# Side-chain replacements in a nanobody modelled against a DUF6156 family protein

The target is a DUF6156 family protein from Gammaproteobacteria, and the sequence used may be a single domain of it. The modelled site combines its N-terminal segment with a surface of β-strands bearing both charged and hydrophobic side chains. All structures and outcomes described here are computational predictions; none comes from an experiment.

Target sequence: MNQEPSLIRRHFVSYSGIKLPLKLVNELTEDGLHNRNTFYRGYFDDQDRLLICQKIVYGEVESEHRYRYDDSGALRHVLIIEDDEERELEF

Starting nanobody (VHH): EVQLVESGGGVVQPGGSLRLSCVASRINSREFVNAWYRQTPGNQRDWLATILSPFLEFYADSVKGRFTVSRDNAKNTVYLQMNSLRPEDTALYYCRDVKRDYWGQGTLVTVSS

The two are predicted to dock like this:
């Protein structure tokens, strides 16, 4: 039985490192979002892999990444959405 | 606020094709995660397809191989291409932005001879 893919939304203060996919760190509760100008919103699948990563600045999406992984869990594609443009990275 | 408007529904014979459109306002089509659903009277909405990116699309088994989602960013529009239509595909079809949980009002597809 095919089911609609899960997109589990979580919020974070920042990310660590310089690699993709971004490793989001310091998870926030909904209450922890109060008065924050900048934070990250991540959408995860049911295997806890990050599918969509948004940087939120003053309530707006400043940039967004969308990730595709192969069956082994290796990152294969990134769609970067920023400034009304799209860029793709392949691995 | 984001508004989604579906169009392209109509009457078509079995085996025929239709392309549904979903136009978004106040958001670029690049930015939303499009999903399509359908509903018949008395039933819950059935999920059909989701497009996360040009390289990551998901389809329900009932429509896989017959329906294709796509996006045309220049027209700020996402599409559901429906081929090999069957009478059981008769339904009200909805477009949704999954991230923001916005829904269109639906477009009716009737498959009959």
């Amino acid at each position: 039985m095919n089911q609609e893919p899960s997109l589990i939304r979580r919020h974070f203060v920042s990310y660590s490192g310089i690699k993709l996919p971004l490793k989001l760190v310091n998870e926030l509760t909904e209450d922890g979002l109060h008065n924050r100008n900048t934070f990250y919103r991540g959408y995860f699948d049911d295997q806890d892999r990050l599918l969509i990563c948004q940087k939120i600045v003053y309530g707006e999406v400043e940039s967004e990444h969308r990730y595709r992984y192969d069956d082994s869990g290796a990152l294969r594609h990134v769609l970067i959405i920023e400034d009304d443009e799209e860029r793709e990275l392949e691995f | 606020e984001v508004q989604l408007v579906e169009s392209g529904g109509g009457v078509v014979q079995p085996g025929g094709s239709l392309r549904l459109s979903c136009v978004a306002s106040r958001i670029n089509s690049r930015e939303f995660v499009n999903a399509w659903y359908r509903q018949t009277p008395g039933n819950q909405r059935d999920w059909l397809a989701t497009i996360l990116s040009p390289f990551l699309e998901f389809y329900a088994d009932s429509v896989k191989g017959r329906f294709t989602v796509s996006r045309d960013n220049a027209k700020n529009t996402v599409y559901l291409q429906m081929n090999s239509l069957r009478p059981e595909d008769t339904a009200l079809y909805y477009c949704r932005d999954v991230k923001r949980d916005y829904w269109g009002q639906g477009t009716l597809v009737t498959v009959s001879s």

Residues are numbered sequentially along each chain, not by an antibody scheme. Every replacement is in the nanobody, and each variant is made from and compared with the template, meaning the best design up to that point.

## Contacts with the N-terminal segment and the strands

T50I, in CDR2, ranks worse than the starting design. The isoleucine rests against target P5 as the threonine does, while nearby binder L52 loses contact with target I52. The larger side chain finds no new partner and may displace its neighbours.

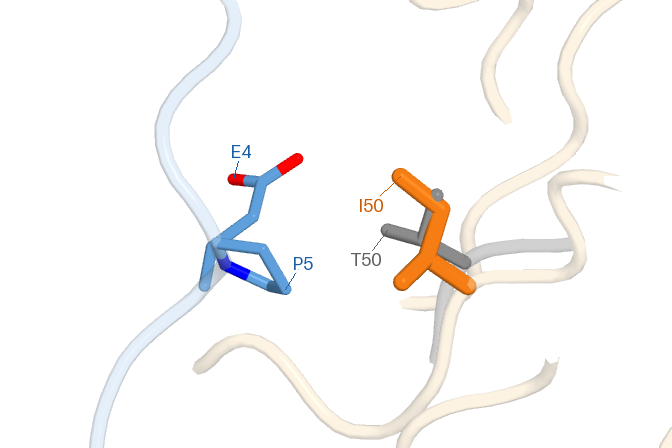
T50I near target E4 and P5, with the old side chain in gray, the new one in orange and target residues in blue. These views use one predicted model apiece and draw its polar contacts as dashes; the text goes by what most predictions agree on, which may be fewer bonds.

F55L, also in CDR2, is expected to reduce affinity. The phenylalanine lies across target R68, H77, V78, L79 and E88, whereas leucine reaches only H77. New contacts with target M1 elsewhere do not compensate. A broad, flat ring seems better able to cover this patch than a smaller aliphatic group.

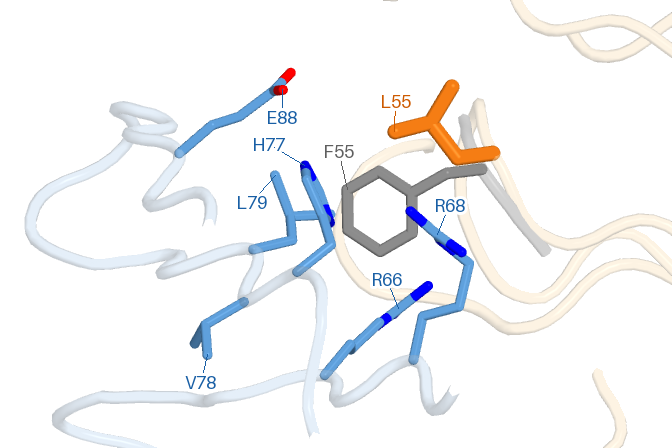
F55L with target R66, R68, H77, V78, L79 and E88.

R96Q, in CDR3, scores about level with the template and is not kept. The neutral glutamine gives up the salt bridge to target E4, and binder Y37 no longer packs against that glutamate, although binder S53 gains contact with target R66. The ion pair apparently contributes little overall, as is common where charges can be solvated instead.

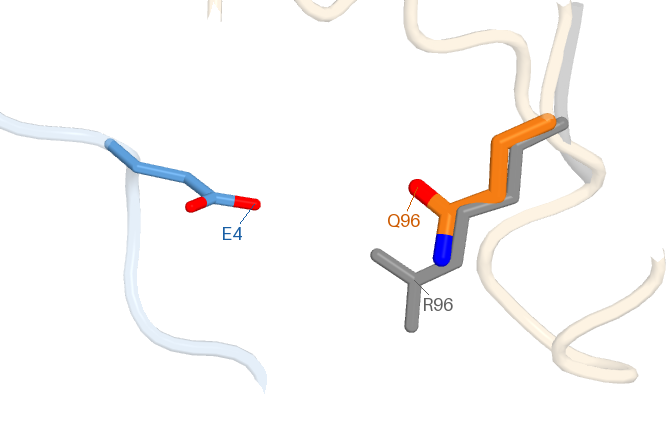
R96Q beside target E4.

## CDR1 and the neighbouring CDR2 positions

R30K, in CDR1, comes out far behind in the prediction. The arginine lies along target D84 and E86 and hydrogen-bonds to the D84 backbone, while its own backbone bonds to target R66. With lysine, the complex cannot be placed reliably. Since the charge is preserved, the shape or hydrogen-bonding pattern of arginine may matter, but there are no dependable new contacts to test that idea.

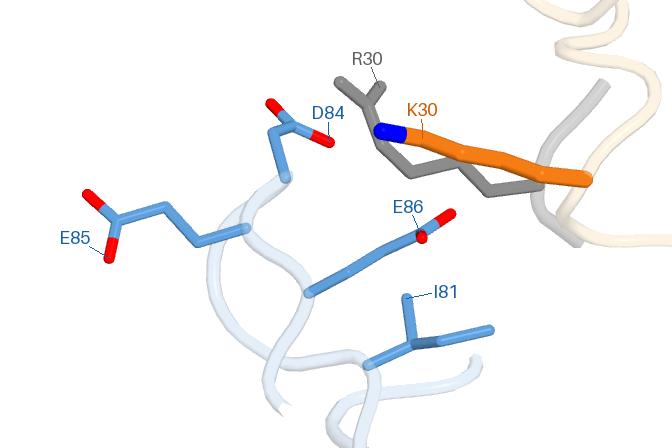
R30K with target I81, D84, E85 and E86.

F32S, further along CDR1, scores below the template. The backbone hydrogen bond to target R66 survives, but binder F55, R71 and V98 lose their respective contacts with target E88, E86 and L7. These scattered losses suggest that the ring supports the binding loops from within the nanobody.

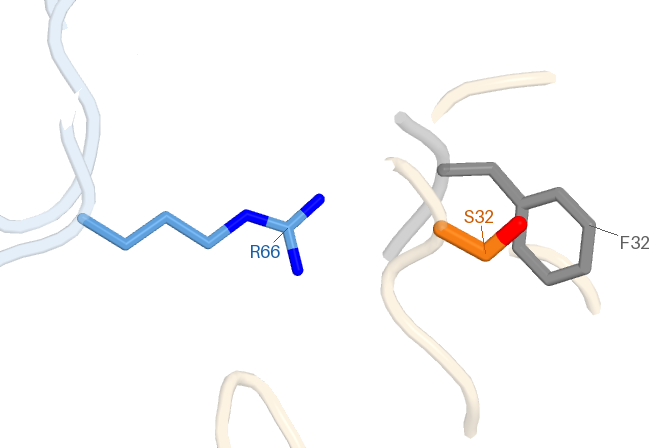
F32S beside target R66.

The pair F32H and F55I ranks far worse. No trustworthy binding geometry emerges to replace the backbone bond from binder F32 to target R66 or the broad packing of binder F55. Both positions also fare poorly when changed singly to other residues, and their shares of this loss cannot be separated.

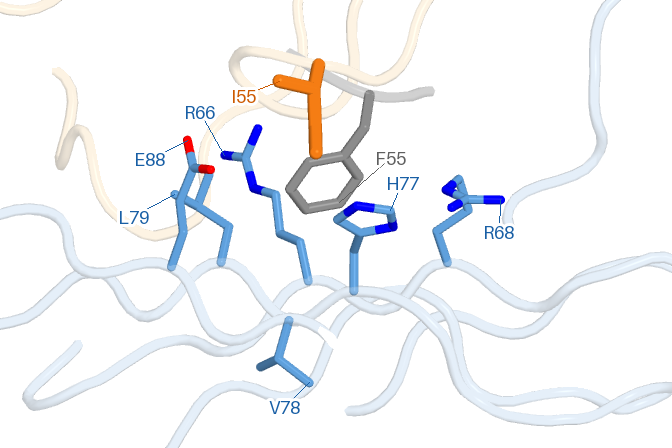
F55I, with the variant laid onto the earlier design's pose, among target R66, R68, H77, V78, L79 and E88.

N28I, in CDR1, is expected to reduce affinity sharply. The asparagine hydrogen-bonds to target D84, which an isoleucine side chain cannot do, and the variant's orientation on the target is uncertain. A polar partner for this aspartate plausibly helps to locate the loop.

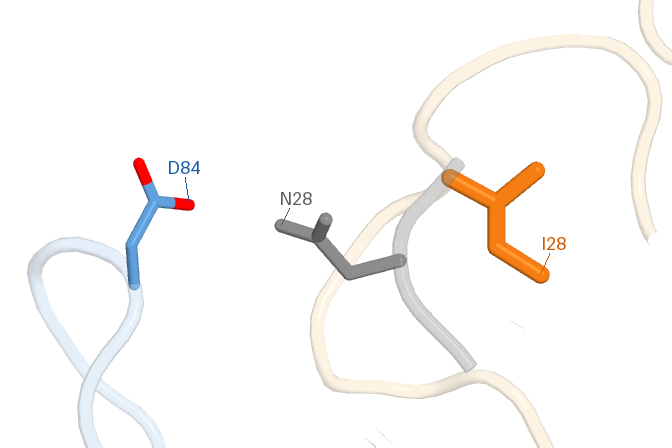
N28I, with the variant laid onto the earlier design's pose, beside target D84.

E31L in CDR1, together with F58Y in CDR2, comes out ahead in the prediction. The glutamate sits close to the like charge of target D84. Leucine removes that apparent repulsion, keeps the backbone bond to target R66, and packs against target V61, E64 and I81. The tyrosine retains the phenylalanine's contact with target P5 and adds one with M1. Either replacement could account for the gain, and both enter the new template.

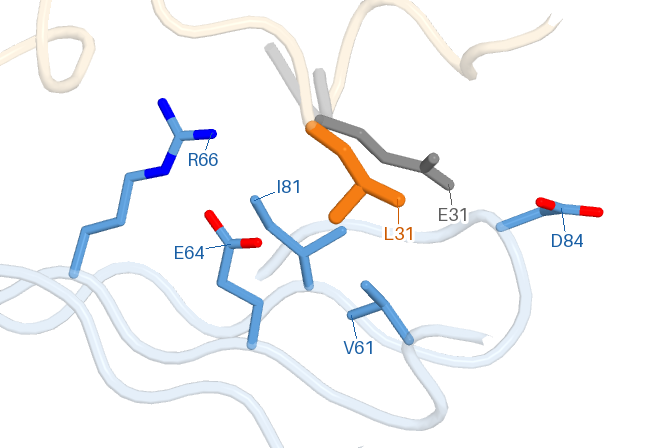
E31L with target V61, E64, R66, I81 and D84.

Combining L31A with T50V gives a variant that scores far below this template and has no credible docked arrangement. Alanine is too short to reproduce the leucine's packing on target V61, E64 and I81, and valine removes the threonine hydroxyl next to target P5. Both are reasonable suspects, particularly as isoleucine at binder position 50 is also unfavourable.

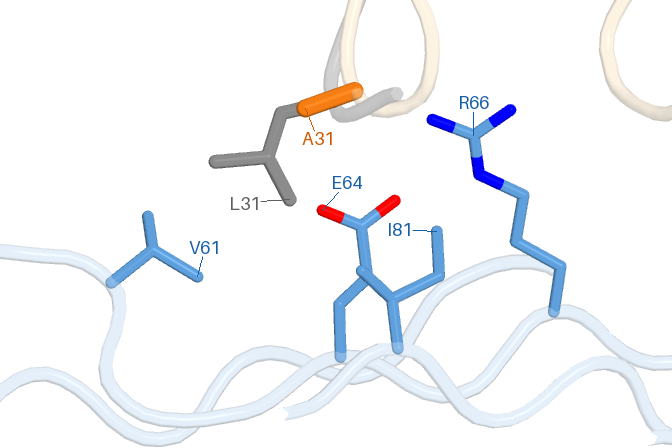
L31A with target V61, E64, R66 and I81.

## CDR2 and CDR3 around target L7 and R66

L52I, in CDR2, is expected to enhance affinity and is carried forward. In the template, the leucine touches target L7, L51 and I52. The isoleucine keeps only the packing on target I52, along with the backbone bond to target R66. The contacts therefore do not explain the gain. One possibility is that a β-branched residue better supports the local backbone conformation.

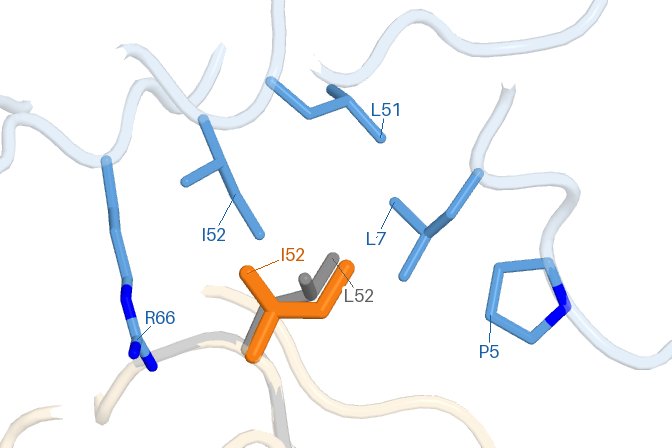
Binder L52I with target P5, L7, L51, I52 and R66.

With V98T in CDR3, the design ranks far worse. The valine packs against target L7, whereas the similarly sized but polar threonine contacts target E4 instead. Across the interface, binder N28 and R30 lose their hydrogen bonds to target D84 and R66. Adding a hydroxyl beside a hydrophobic partner may shift the whole nanobody at the expense of CDR1.

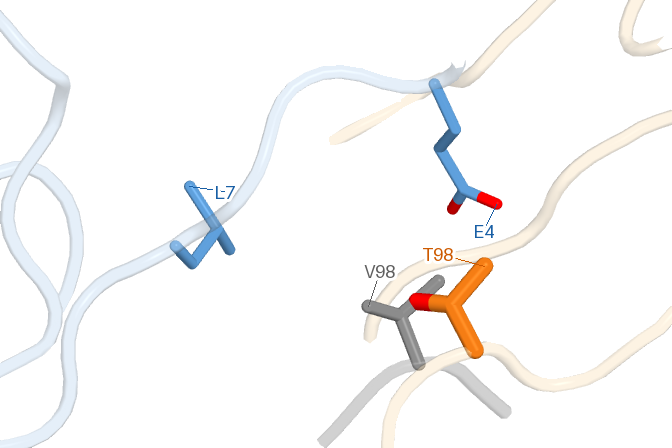
V98T with target E4 and L7.

S53V, in CDR2, also falls far behind in the prediction. The serine only grazes target R66 and L79, and valine packs more fully against R66. However, binder N28 and R30 both lose their hold on target D84. The extra bulk may act as a wedge, making a local contact while disturbing more useful ones.

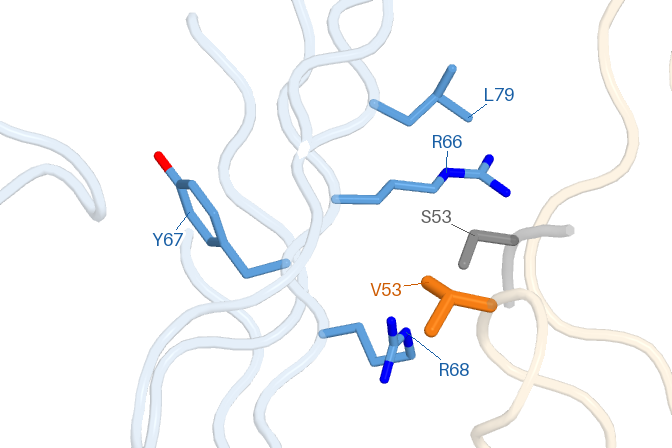
S53V with target R66, Y67, R68 and L79.

F55R and K99D together are expected to lower affinity greatly. Each forms a salt bridge, binder R55 with target E88 and binder D99 with target R9, and the aspartate also hydrogen-bonds to target Y43. In exchange, the phenylalanine's broad packing and the CDR3 lysine's salt bridge to target E64 disappear, as do CDR1 hydrogen bonds to target D84 and R66. The new ion pairs seem poor compensation, although neither replacement can be blamed alone.

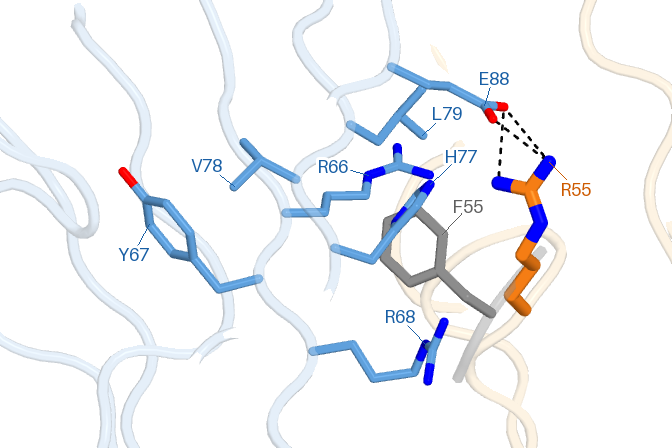
F55R with target R66, Y67, R68, H77, V78, L79 and E88.

The variant carrying R30S and I52V scores below the template. Serine makes none of the arginine's contacts with target R66, D84 and E86. Valine preserves both the packing on target I52 and the backbone bond to R66, while binder L31, F55 and V98 each lose some packing. The vacated arginine site is the more visible change, but its effect is not isolated. This variant does retain a defined binding mode, so the absence of arginine alone does not explain the collapse seen with R30K.

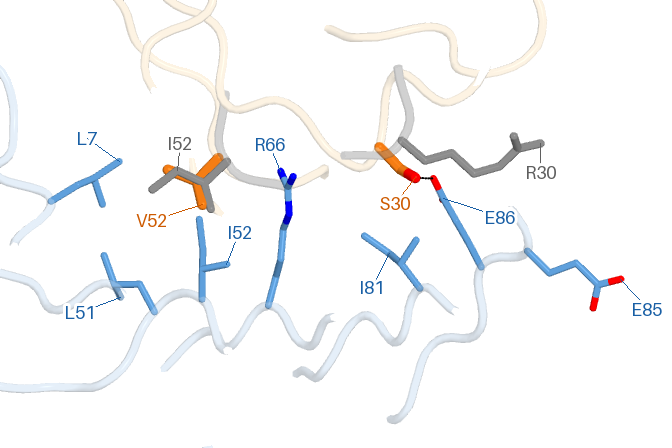
Binder R30S and I52V with target L7, L51, I52, R66, I81, E85 and E86.

P54N, in CDR2, ranks worse. Proline lightly brushes target L79 and E88, and asparagine has no persistent partner. Binder R30 gains a salt bridge to target E86, but binder L31 loses contact with target V61. Proline's value may lie in restraining the backbone just ahead of binder F55.

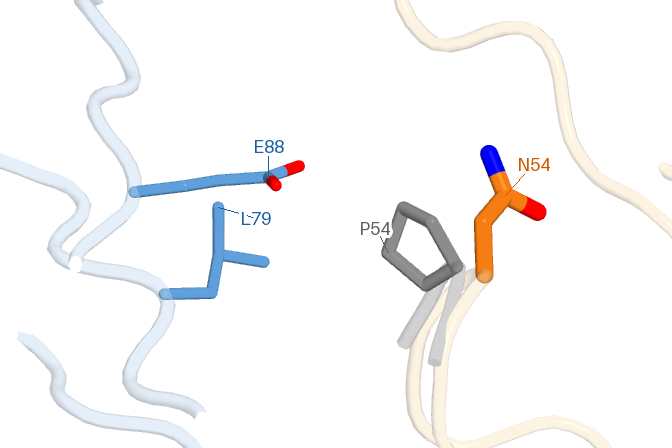
P54N with target L79 and E88.

## CDR3 beside target Y43

K99F comes out behind in the prediction. The lysine packs against target Y43 and pairs with E64, but also lies near the positive charge of target R66. Phenylalanine removes both electrostatic interactions and packs against target L7 and Y43. Meanwhile, binder N28 and R30 lose hydrogen bonds to target D84 and R66, suggesting that the rigid ring fits only if the nanobody shifts.

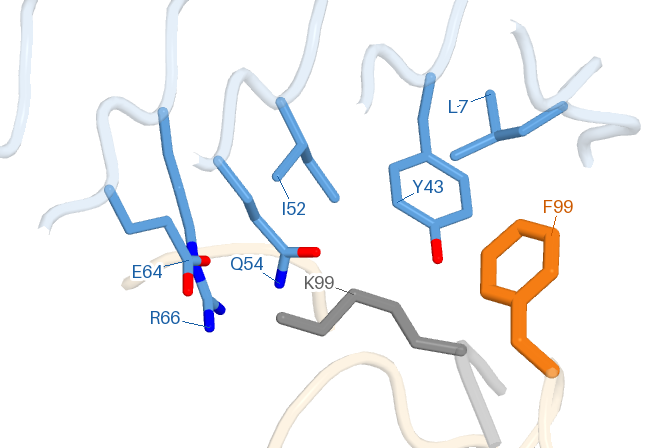
K99F with target L7, Y43, I52, Q54, E64 and R66.

K99L scores above the template and is adopted. Leucine likewise sheds both the salt bridge to target E64 and the like-charge approach to R66, but it packs against target Y43 and I52. Binder V98 loses contact with target L7, yet the N28 bond to target D84 and the R30 backbone bond to target R66 persist. Given the result with phenylalanine, hydrophobicity alone seems insufficient, and the smaller aliphatic shape probably lets CDR1 stay seated.

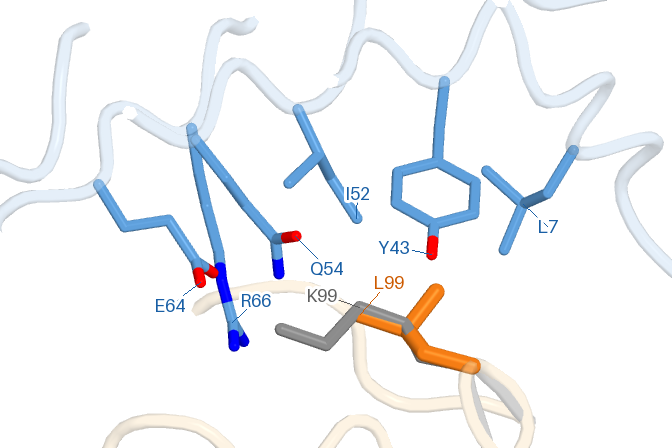
K99L with target L7, Y43, I52, Q54, E64 and R66.

## The resulting interface

The best design overall carries E31L, L52I, F58Y and K99L. It ranks far better than the starting nanobody, and its interface is predicted with confidence.

Final sequence: EVQLVESGGGVVQPGGSLRLSCVASRINSRLFVNAWYRQTPGNQRDWLATIISPFLEYYADSVKGRFTVSRDNAKNTVYLQMNSLRPEDTALYYCRDVLRDYWGQGTLVTVSS

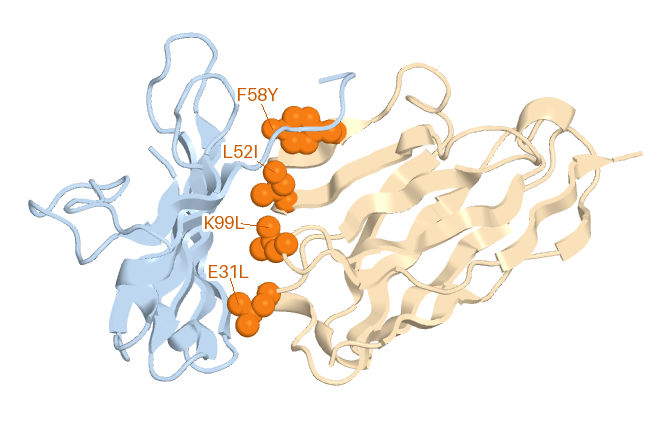
The whole final complex, with the target in pale blue, the binder in pale orange and side chains that differ from the start as orange spheres.

The predictions favor a binder that hydrogen-bonds to target R66 through its backbone at positions 30, 31 and 52, with N28 as a polar partner for target D84 and R30 lying along target D84 and E86. Around these sit closely fitted hydrophobic side chains. An aromatic ring at binder position 55 covers the patch around target H77 and L79, isoleucine at 52 meets target I52, and leucine at 99 meets target Y43 and I52. Leucine at binder position 31, against target V61, E64 and I81, and tyrosine at 58, against target M1 and P5, are supported as a pair. Framework residues Y37, W47 and D61 hold the target's N-terminal segment.

The predictions also favor keeping binder F32, T50, S53, P54 and V98, although their side chains make few direct contacts. They weigh against added bulk at binder positions 50 and 53, a hydroxyl at 98, an aromatic ring at 99 and lysine at 30. Salt bridges are an unreliable guide on this surface, where added contacts repeatedly fail to pay off when CDR1 loses its hydrogen bonds to target D84.